# Fitting a helical minibinder to a CoA-binding domain

A surface that mixes charged loops with exposed nonpolar groups poses a chemical problem: a partner must cover the nonpolar atoms without leaving any charge stripped of water and unpaired. The site considered here, on a bacterial CoA-binding domain-containing protein, was such a surface, and its partner was a 70-residue minibinder. Every structure and binding effect described here was predicted by computation, not measured.

Target sequence: MTEVVAIIGASEKPDRYANKGMHALQKHGHEVVLVNPFKKEVEGQTCLHSVVDYNEKIDTVTLYVNPKRFQDHIQDVIKAEPKRVIMNPGTENDEHQQVLEDARITVLRACTLVLLSTNQF

Starting binder: DEGLTDDQRDLEEHRDMIRFLLKDMIRVVEDAESGKISLAEGADKMRRLIKQLIAALKMFRDWLAKKAAQ

Folding the sequences together gives this model.
């Protein structure tokens, strides 16, 4: 099943996991929504300031920002009502997980690249 | 970001990914030992995790080489 996947922390640097994740998601046929308030675009694709700037349903949000940066996004993520949020290695936060789960959003502490490569995405 | 240089942030990302993969590998061994997964399932999971770990280690090696050349 293909999904609409928002990447919070999109990066143009090929040696960052957010960039690897973007390419892997696209290779697996997912529609990728890039979110980074500090970038206008990544590899020719527009970066949105927030997930709420995307006008259609987002199925999954995958985090590539530390918890301090995610604090600025979490209320918008709740408003967008994704089915789940993936907290990649280094982005985990117990308080954020509780807030998301209280809003009925499933939280998964996992590596997006591993999920894709193991057919568990 | 705040209080961290770009290099420190990059190092933390590499460390966290490698730590995550190693912890997952240990979990696969424990799950096979307890019978939670079959040996065939464990072999498949381990093969995929080894591939990901090699990729993560190569990424860190390449990052180190880039920084040493600066």
């Amino acid at each position: 099943m293909t999904e609409v996947v928002a990447i919070i922390g999109a990066s143009e640097k090929p040696d960052r996991y957010a960039n690897k994740g973007m390419h892997a998601l696209q290779k697996h046929g997912h529609e990728v929504v890039l979110v980074n308030p500090f970038k206008k675009e990544v590899e020719g694709q527009t970066c949105l300031h927030s997930v709420v700037d995307y006008n259609e349903k987002i199925d999954t949000v995958t985090l590539y920002v530390n918890p301090k940066r995610f604090q600025d996004h979490i209320q918008d993520v709740i408003k967008a009502e994704p089915k789940r949020v993936i907290m990649n290695p280094g982005t985990e936060n117990d308080e954020h997980q509780q807030v998301l789960e209280d809003a009925r959003i499933t939280v998964l502490r996992a590596c997006t690249l591993v999920l894709l490569s193991t057919n568990q995405f | 970001d705040e209080g961290l240089t770009d290099d420190q942030r990059d190092l933390e990302e590499h460390r966290d990914m490698i730590r995550f993969l190693l912890k997952d590998m240990i979990r696969v061994v424990e799950d096979a030992e307890s019978g939670k997964i079959s040996l065939a399932e464990g072999a498949d999971k381990m093969r995929r995790l080894i591939k990901q770990l090699i990729a993560a280690l190569k990424m860190f090696r390449d990052w180190l080489a880039k920084k040493a050349a600066q």

Each candidate was made from the best design so far, the incumbent, and compared with it. Target residues are identified as such; all other residues and all mutations belong to the binder.

## 1. D1Q+D16S+M59L

D1Q+D16S+M59L was about level with the starting design by the score and was not kept. In the terminal loop, Q1 gave up a salt bridge to target R69, while position 16 in helix 1 moved from target G90 to P89. In helix 2, leucine preserved methionine's packing against target Y17 and K20.

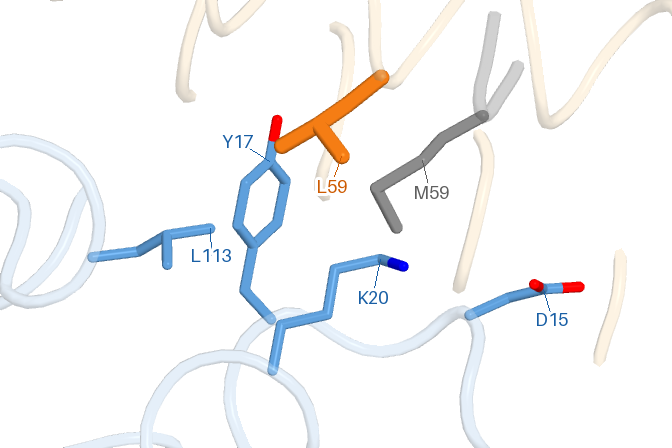
M59L beside target D15, Y17, K20 and L113, with the old side chain gray, the new one orange and target residues blue. These views use one predicted model apiece and draw its polar contacts as dashes; a bond that most other predictions lack is treated as absent in the text.

## 2. F20L+L49E+Q52E

By the score, F20L+L49E+Q52E was inferior, and no reliable binding arrangement emerged. F20 had rested on target P89 and A110, and Q52 on target V114; L49 had made no lasting contact. Shrinking the ring or adding two charges to helix 2 could have been responsible.

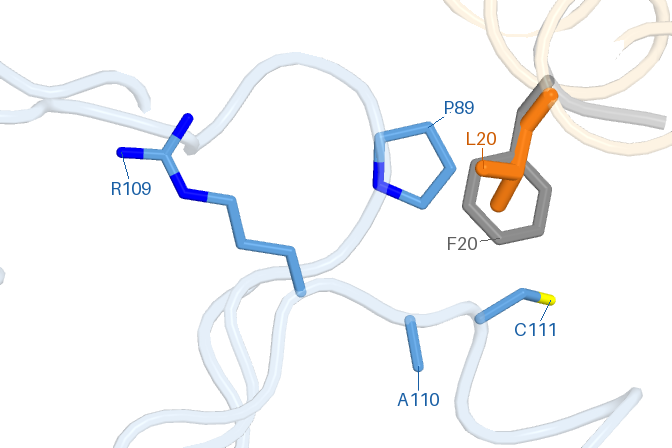
F20L with target P89, R109, A110 and C111.

## 3. D1E+L49F+M59V

D1E+L49F+M59V roughly tied the incumbent. E1 only grazed target R69, losing the salt bridge, and F49 stayed out of contact. The shorter V59 scarcely reached target Y17 and K20, suggesting that close packing there was dispensable in this background.

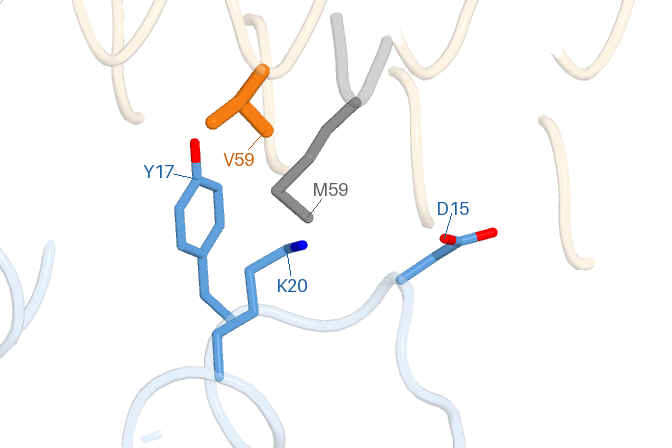
M59V near target D15, Y17 and K20.

## 4. H14M+L21R

H14M+L21R proved inferior by the score and could not be placed confidently on the target. The old contacts did not explain this: H14 had only brushed target D15, and L21 had no steady partner. Arginine in place of leucine may have disturbed the packing of helix 1.

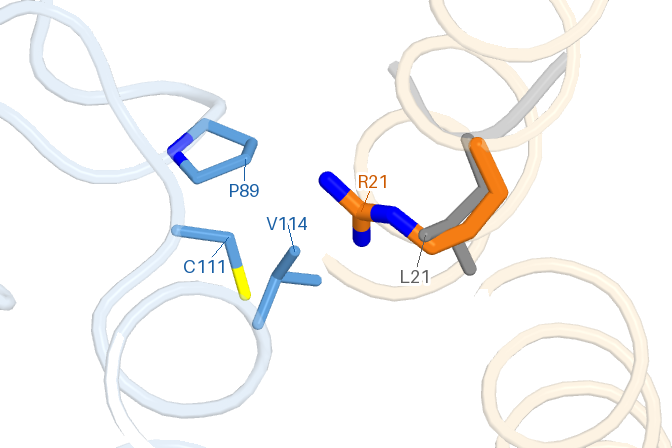
L21R, overlaid on the incumbent's pose, with target P89, C111 and V114.

## 5. E2L+R9P+A56E

The score rated E2L+R9P+A56E inferior, and its pose was uncertain. E2 and A56 had lightly touched target K68 and Y17, respectively, and R9 had sat near the like-charged target R16. Proline lacks a backbone amide hydrogen, so damage to helix 1 may have outweighed any relief of repulsion.

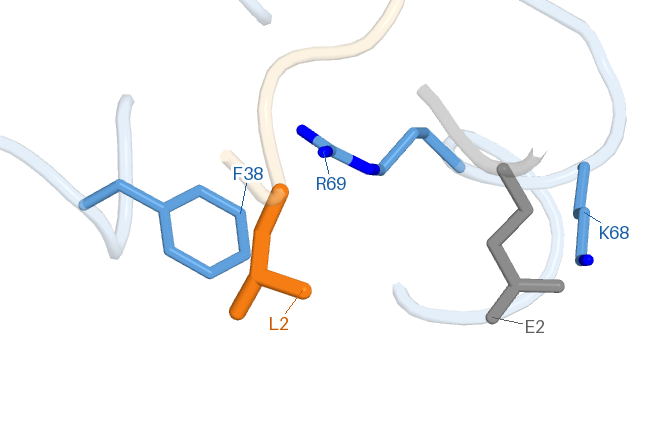
E2L, overlaid on the incumbent's pose, with target F38, K68 and R69.

## 6. R48Y+M59I

R48Y+M59I left the score essentially unchanged. Where R48 had lacked a steady partner, tyrosine lay against target V114 and T118 and hydrogen-bonded to the latter. I59 retained target Y17 but lost target K20. The gains and the loss may have cancelled, or each mattered little.

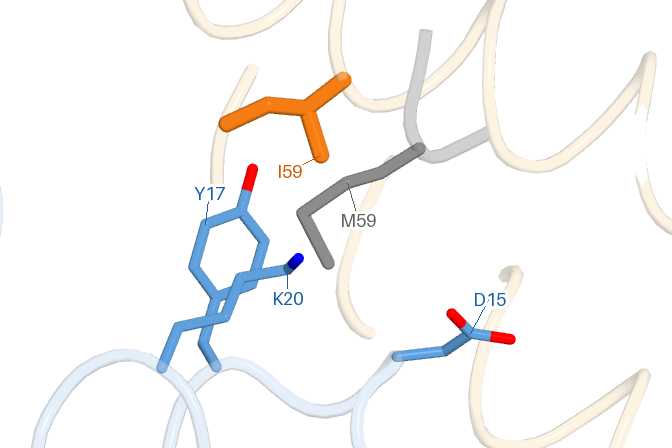
M59I beside target D15, Y17 and K20.

## 7. H14Y+D16I+M59D

H14Y+D16I+M59D was comparable to the incumbent by the score. Y14 remained peripheral, and position 16 again moved from target G90 to P89. D59 traded packing for a salt bridge to target K20, perhaps offset by the loss of E13's bridge to target R16.

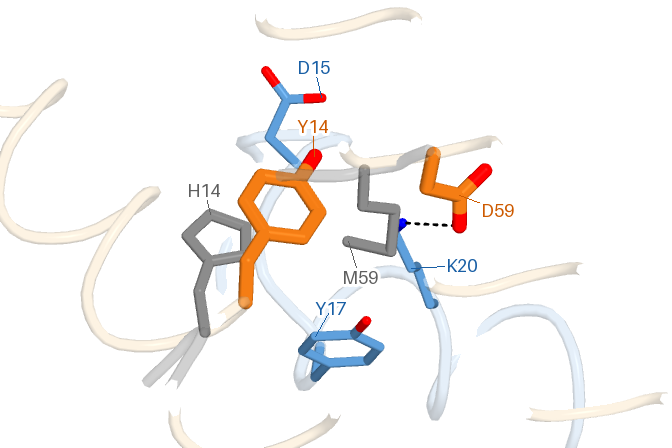
M59D and H14Y with target D15, Y17 and K20.

## 8. M17D+K66R

M17D+K66R was inferior by the score, with no dependable pose. M17, in helix 1, had covered target Y17, P89 and C111, and K66 had paired with target D15. Because arginine conserved the positive charge, the likelier cause was a carboxylate facing a largely nonpolar patch.

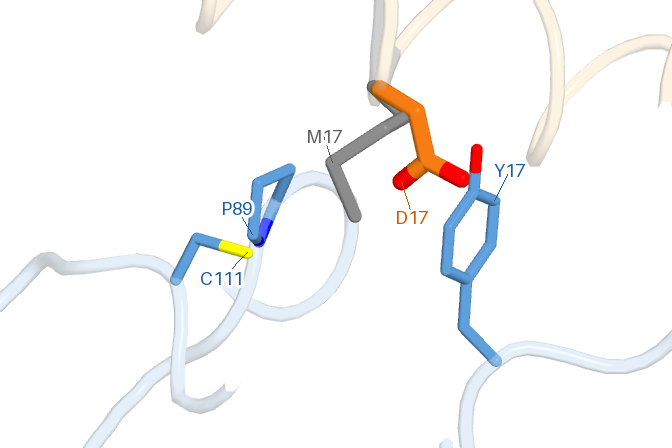
M17D, overlaid on the incumbent's pose, with target Y17, P89 and C111.

## 9. D1W+R48D+K66N

With D1W+R48D+K66N, the score hardly moved. W1 skimmed target N66, and D48 gained contact with target T118. Positions 1 and 66 lost their salt bridges to target R69 and D15; such outlying pairs probably contributed little because water competes for them.

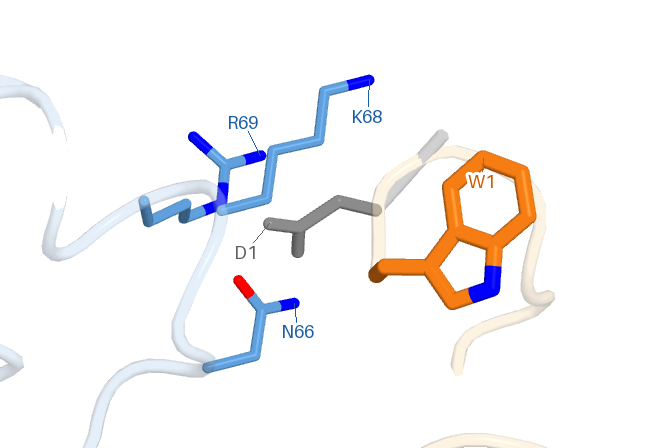
D1W near target N66, K68 and R69.

## 10. M17E+L49I

M17E+L49I came out inferior by the score and lacked a trustworthy pose. L49I was a conservative change at a position without steady target contact. Suspicion again fell on an acid replacing methionine over target Y17, P89 and C111, where shedding its water would be costly.

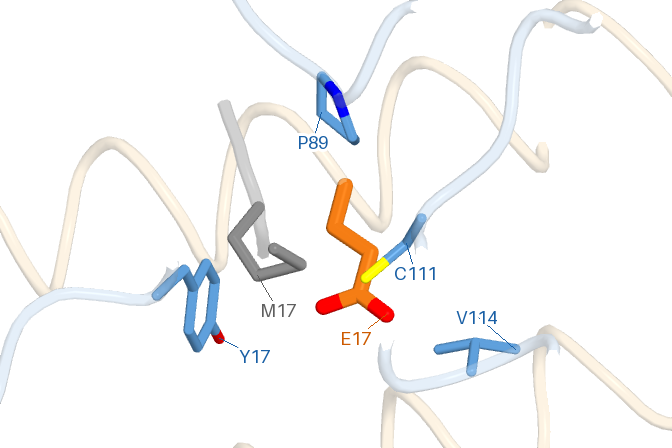
M17E with target Y17, P89, C111 and V114.

## 11. D6S+K66S

D6S+K66S scored about the same, so the starting design remained the incumbent. Position 6 shifted its glancing contact from target K13 to D15, and S66 lost the bridge to target D15. Elsewhere, R48 and Q52 engaged target Q120, possibly compensating as E13 lost its polar bonds and M17 left target P89.

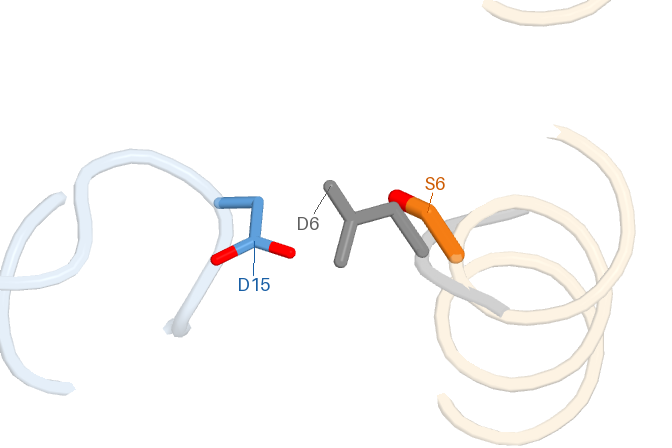
D6S near target D15, with the old binder overlaid on the new pose.

## 12. D10V+E13D+L49M

D10V+E13D+L49M was far superior by the score and became the incumbent. In helix 1, V10 exchanged a salt bridge to target R16 for packing against target D15. D13 kept glutamate's bridge to target R16 and hydrogen bond to the target Y17 backbone, and packed against both residues.

M49 made no steady contact, but R9 now leaned on target R16 and W63 hydrogen-bonded to target D15. The shorter acid may have seated the helix more snugly, although no mutation was tested alone.

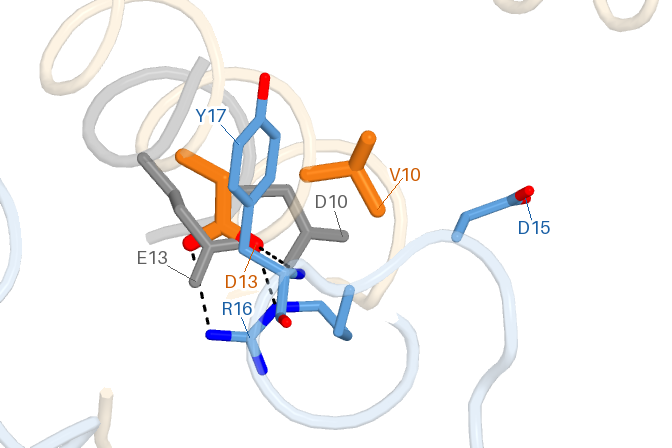
E13D and D10V with target D15, R16 and Y17.

## 13. D6Y+D13S+F20Q

Against the new incumbent, D6Y+D13S+F20Q was far inferior by the score, and its placement was unreliable. It removed the acids paired with target K13 and R16, along with the ring covering target P89, R109 and A110. Losing these together, apparently without replacement, plausibly unseated helix 1.

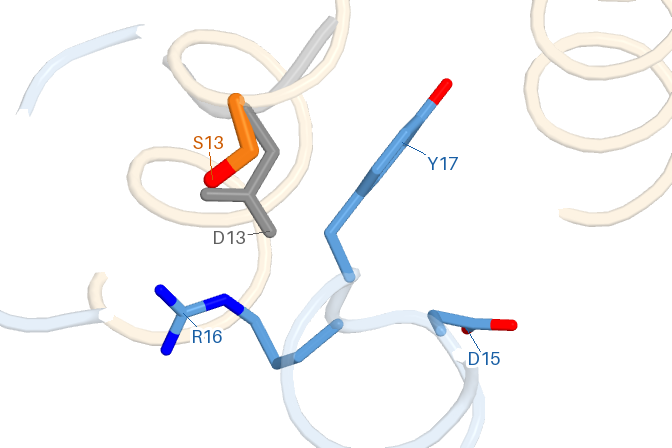
D13S, overlaid on the incumbent's pose, with target D15, R16 and Y17.

## 14. E2D+D6Q+M59V

By the score, E2D+D6Q+M59V was inferior. Position 2 stayed out of contact, Q6 touched target K13 without the former salt bridge, and V59 largely withdrew from target Y17 and K20. Since candidate 3 had tolerated M59V, the lost bridge or the changed background may have mattered.

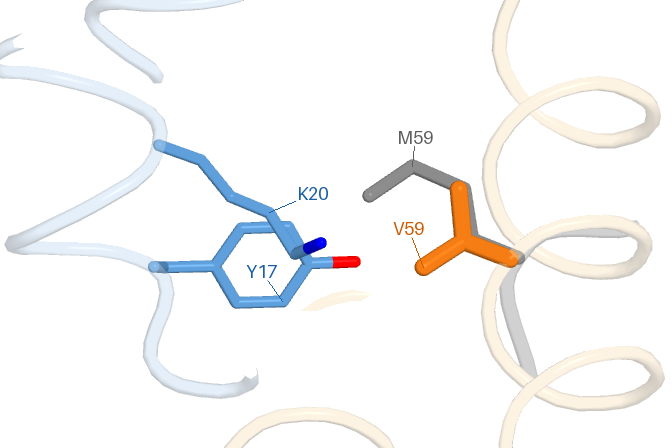
M59V beside target Y17 and K20.

## 15. E12K+D13F+F20Q

E12K+D13F+F20Q was superior by the score and was carried forward. The pose shifted, and F13 abandoned aspartate's polar bonds to cover target Y17, P89 and C111. K12 newly grazed target G90, while Q20 kept only target R109. Positions 6 and 10 released target K13 and D15, but H14 hydrogen-bonded to target Y17, M17 reached target V114, and R48 gained a backbone hydrogen bond with target Q120.

F20Q had also appeared in candidate 13, alongside serine at position 13. Here the ring at 13 may have supplied the nonpolar anchor that serine could not.

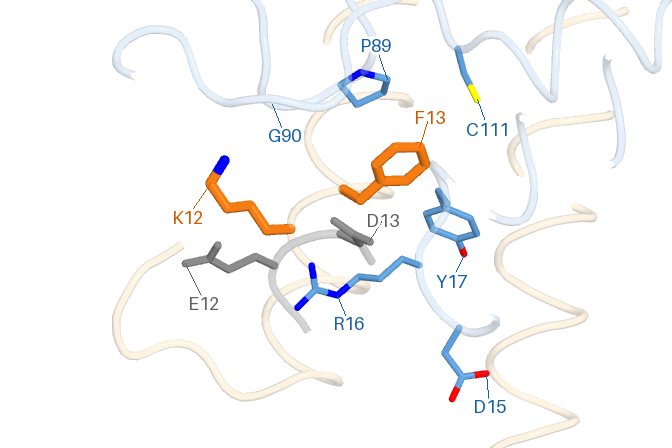
D13F and E12K with target D15, R16, Y17, P89, G90 and C111.

## 16. V10M+R48N

V10M+R48N was on a par with the incumbent by the score and was set aside. M10 met target Y17 as valine had, although M17 slipped off target V114. N48 preserved the packing and backbone hydrogen bond with target Q120, which evidently did not require arginine.

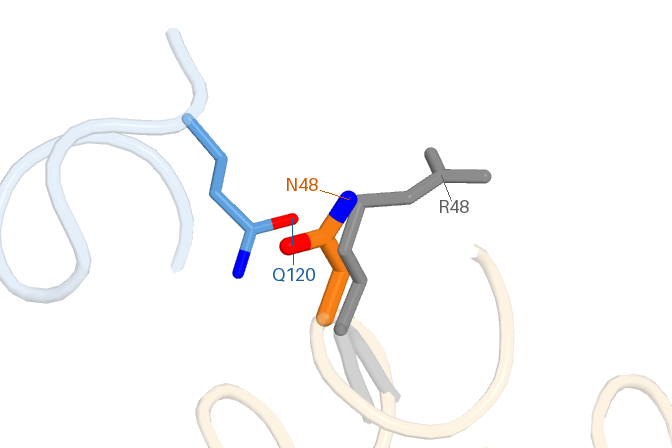
R48N beside target Q120.

## 17. M17G+K45R+R48G

The score marked M17G+K45R+R48G as inferior. G17 surrendered methionine's packing against target P89, C111 and V114, and position 45 remained out of contact. G48 kept the backbone hydrogen bond with target Q120 but no longer packed against it. Two glycines may also have loosened the helices.

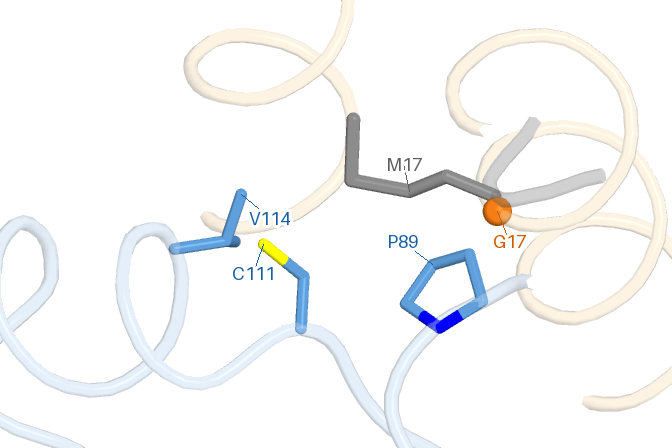
M17G with target P89, C111 and V114.

## 18. V10D+M17G

V10D+M17G was superior by the score and replaced the incumbent. D10 lay against target Y17 as valine had, and G17 again lost methionine's packing, only brushing target P89. H14 settled onto target Y17 while M59 left it.

These contacts did not clearly explain the gain. They did suggest that methionine was dispensable once F13 covered the same patch, and that candidate 17 had suffered from its other mutations or their combination with G17.

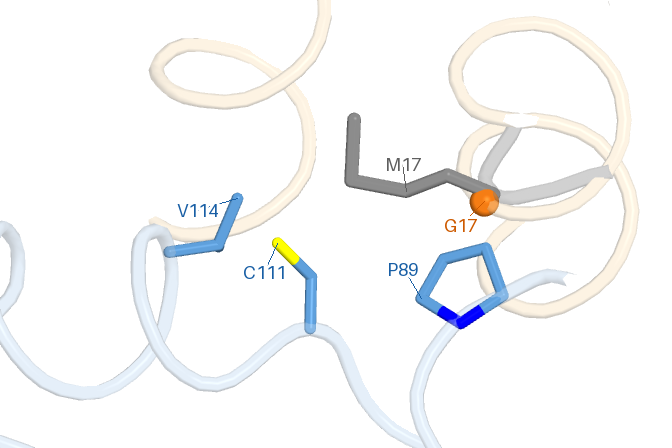
M17G near target P89, C111 and V114.

## The resulting interface

Candidate 18 was the best design, far superior to the start by the score, with a confidently predicted interface. Position 10 had returned to aspartate, leaving the net mutations E12K+E13F+M17G+F20Q+L49M.

Final binder: DEGLTDDQRDLKFHRDGIRQLLKDMIRVVEDAESGKISLAEGADKMRRMIKQLIAALKMFRDWLAKKAAQ

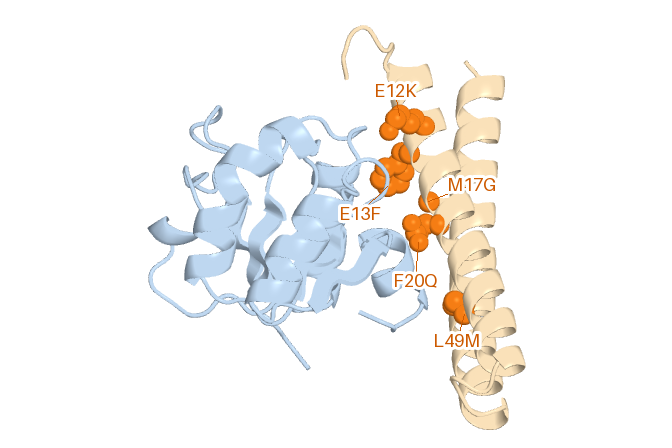
The final complex, with the target pale blue, the binder pale orange and side chains that differ from the start as orange spheres.

The predictions favored nonpolar cover for target Y17, P89 and C111, supplied first by M17 and finally by the aromatic F13. Around that ring, D10 and H14 packed against target Y17, the histidine also providing a hydrogen bond, while D16 and Q20 met target P89 and R109. Position 10 accepted both acidic and nonpolar side chains.

On helix 2, the favored arrangement placed polar side chains at 48 and 52 against target Q120, with Q52 also covering target V114. The long chains of K51 and M59 reached target T118 and L113. Salt bridges from positions 1 and 66 appeared optional.

The predictions disfavored combinations that put an acid at 17, introduced charge at 21 or at 49 and 52, placed proline in helix 1, or put glycine at both 17 and 48. They also disfavored removing the polar anchors at 6 and 13 and the ring at 20 without new packing in exchange. Because mutations always came in groups, these preferences remained inferences about what improves predicted binding.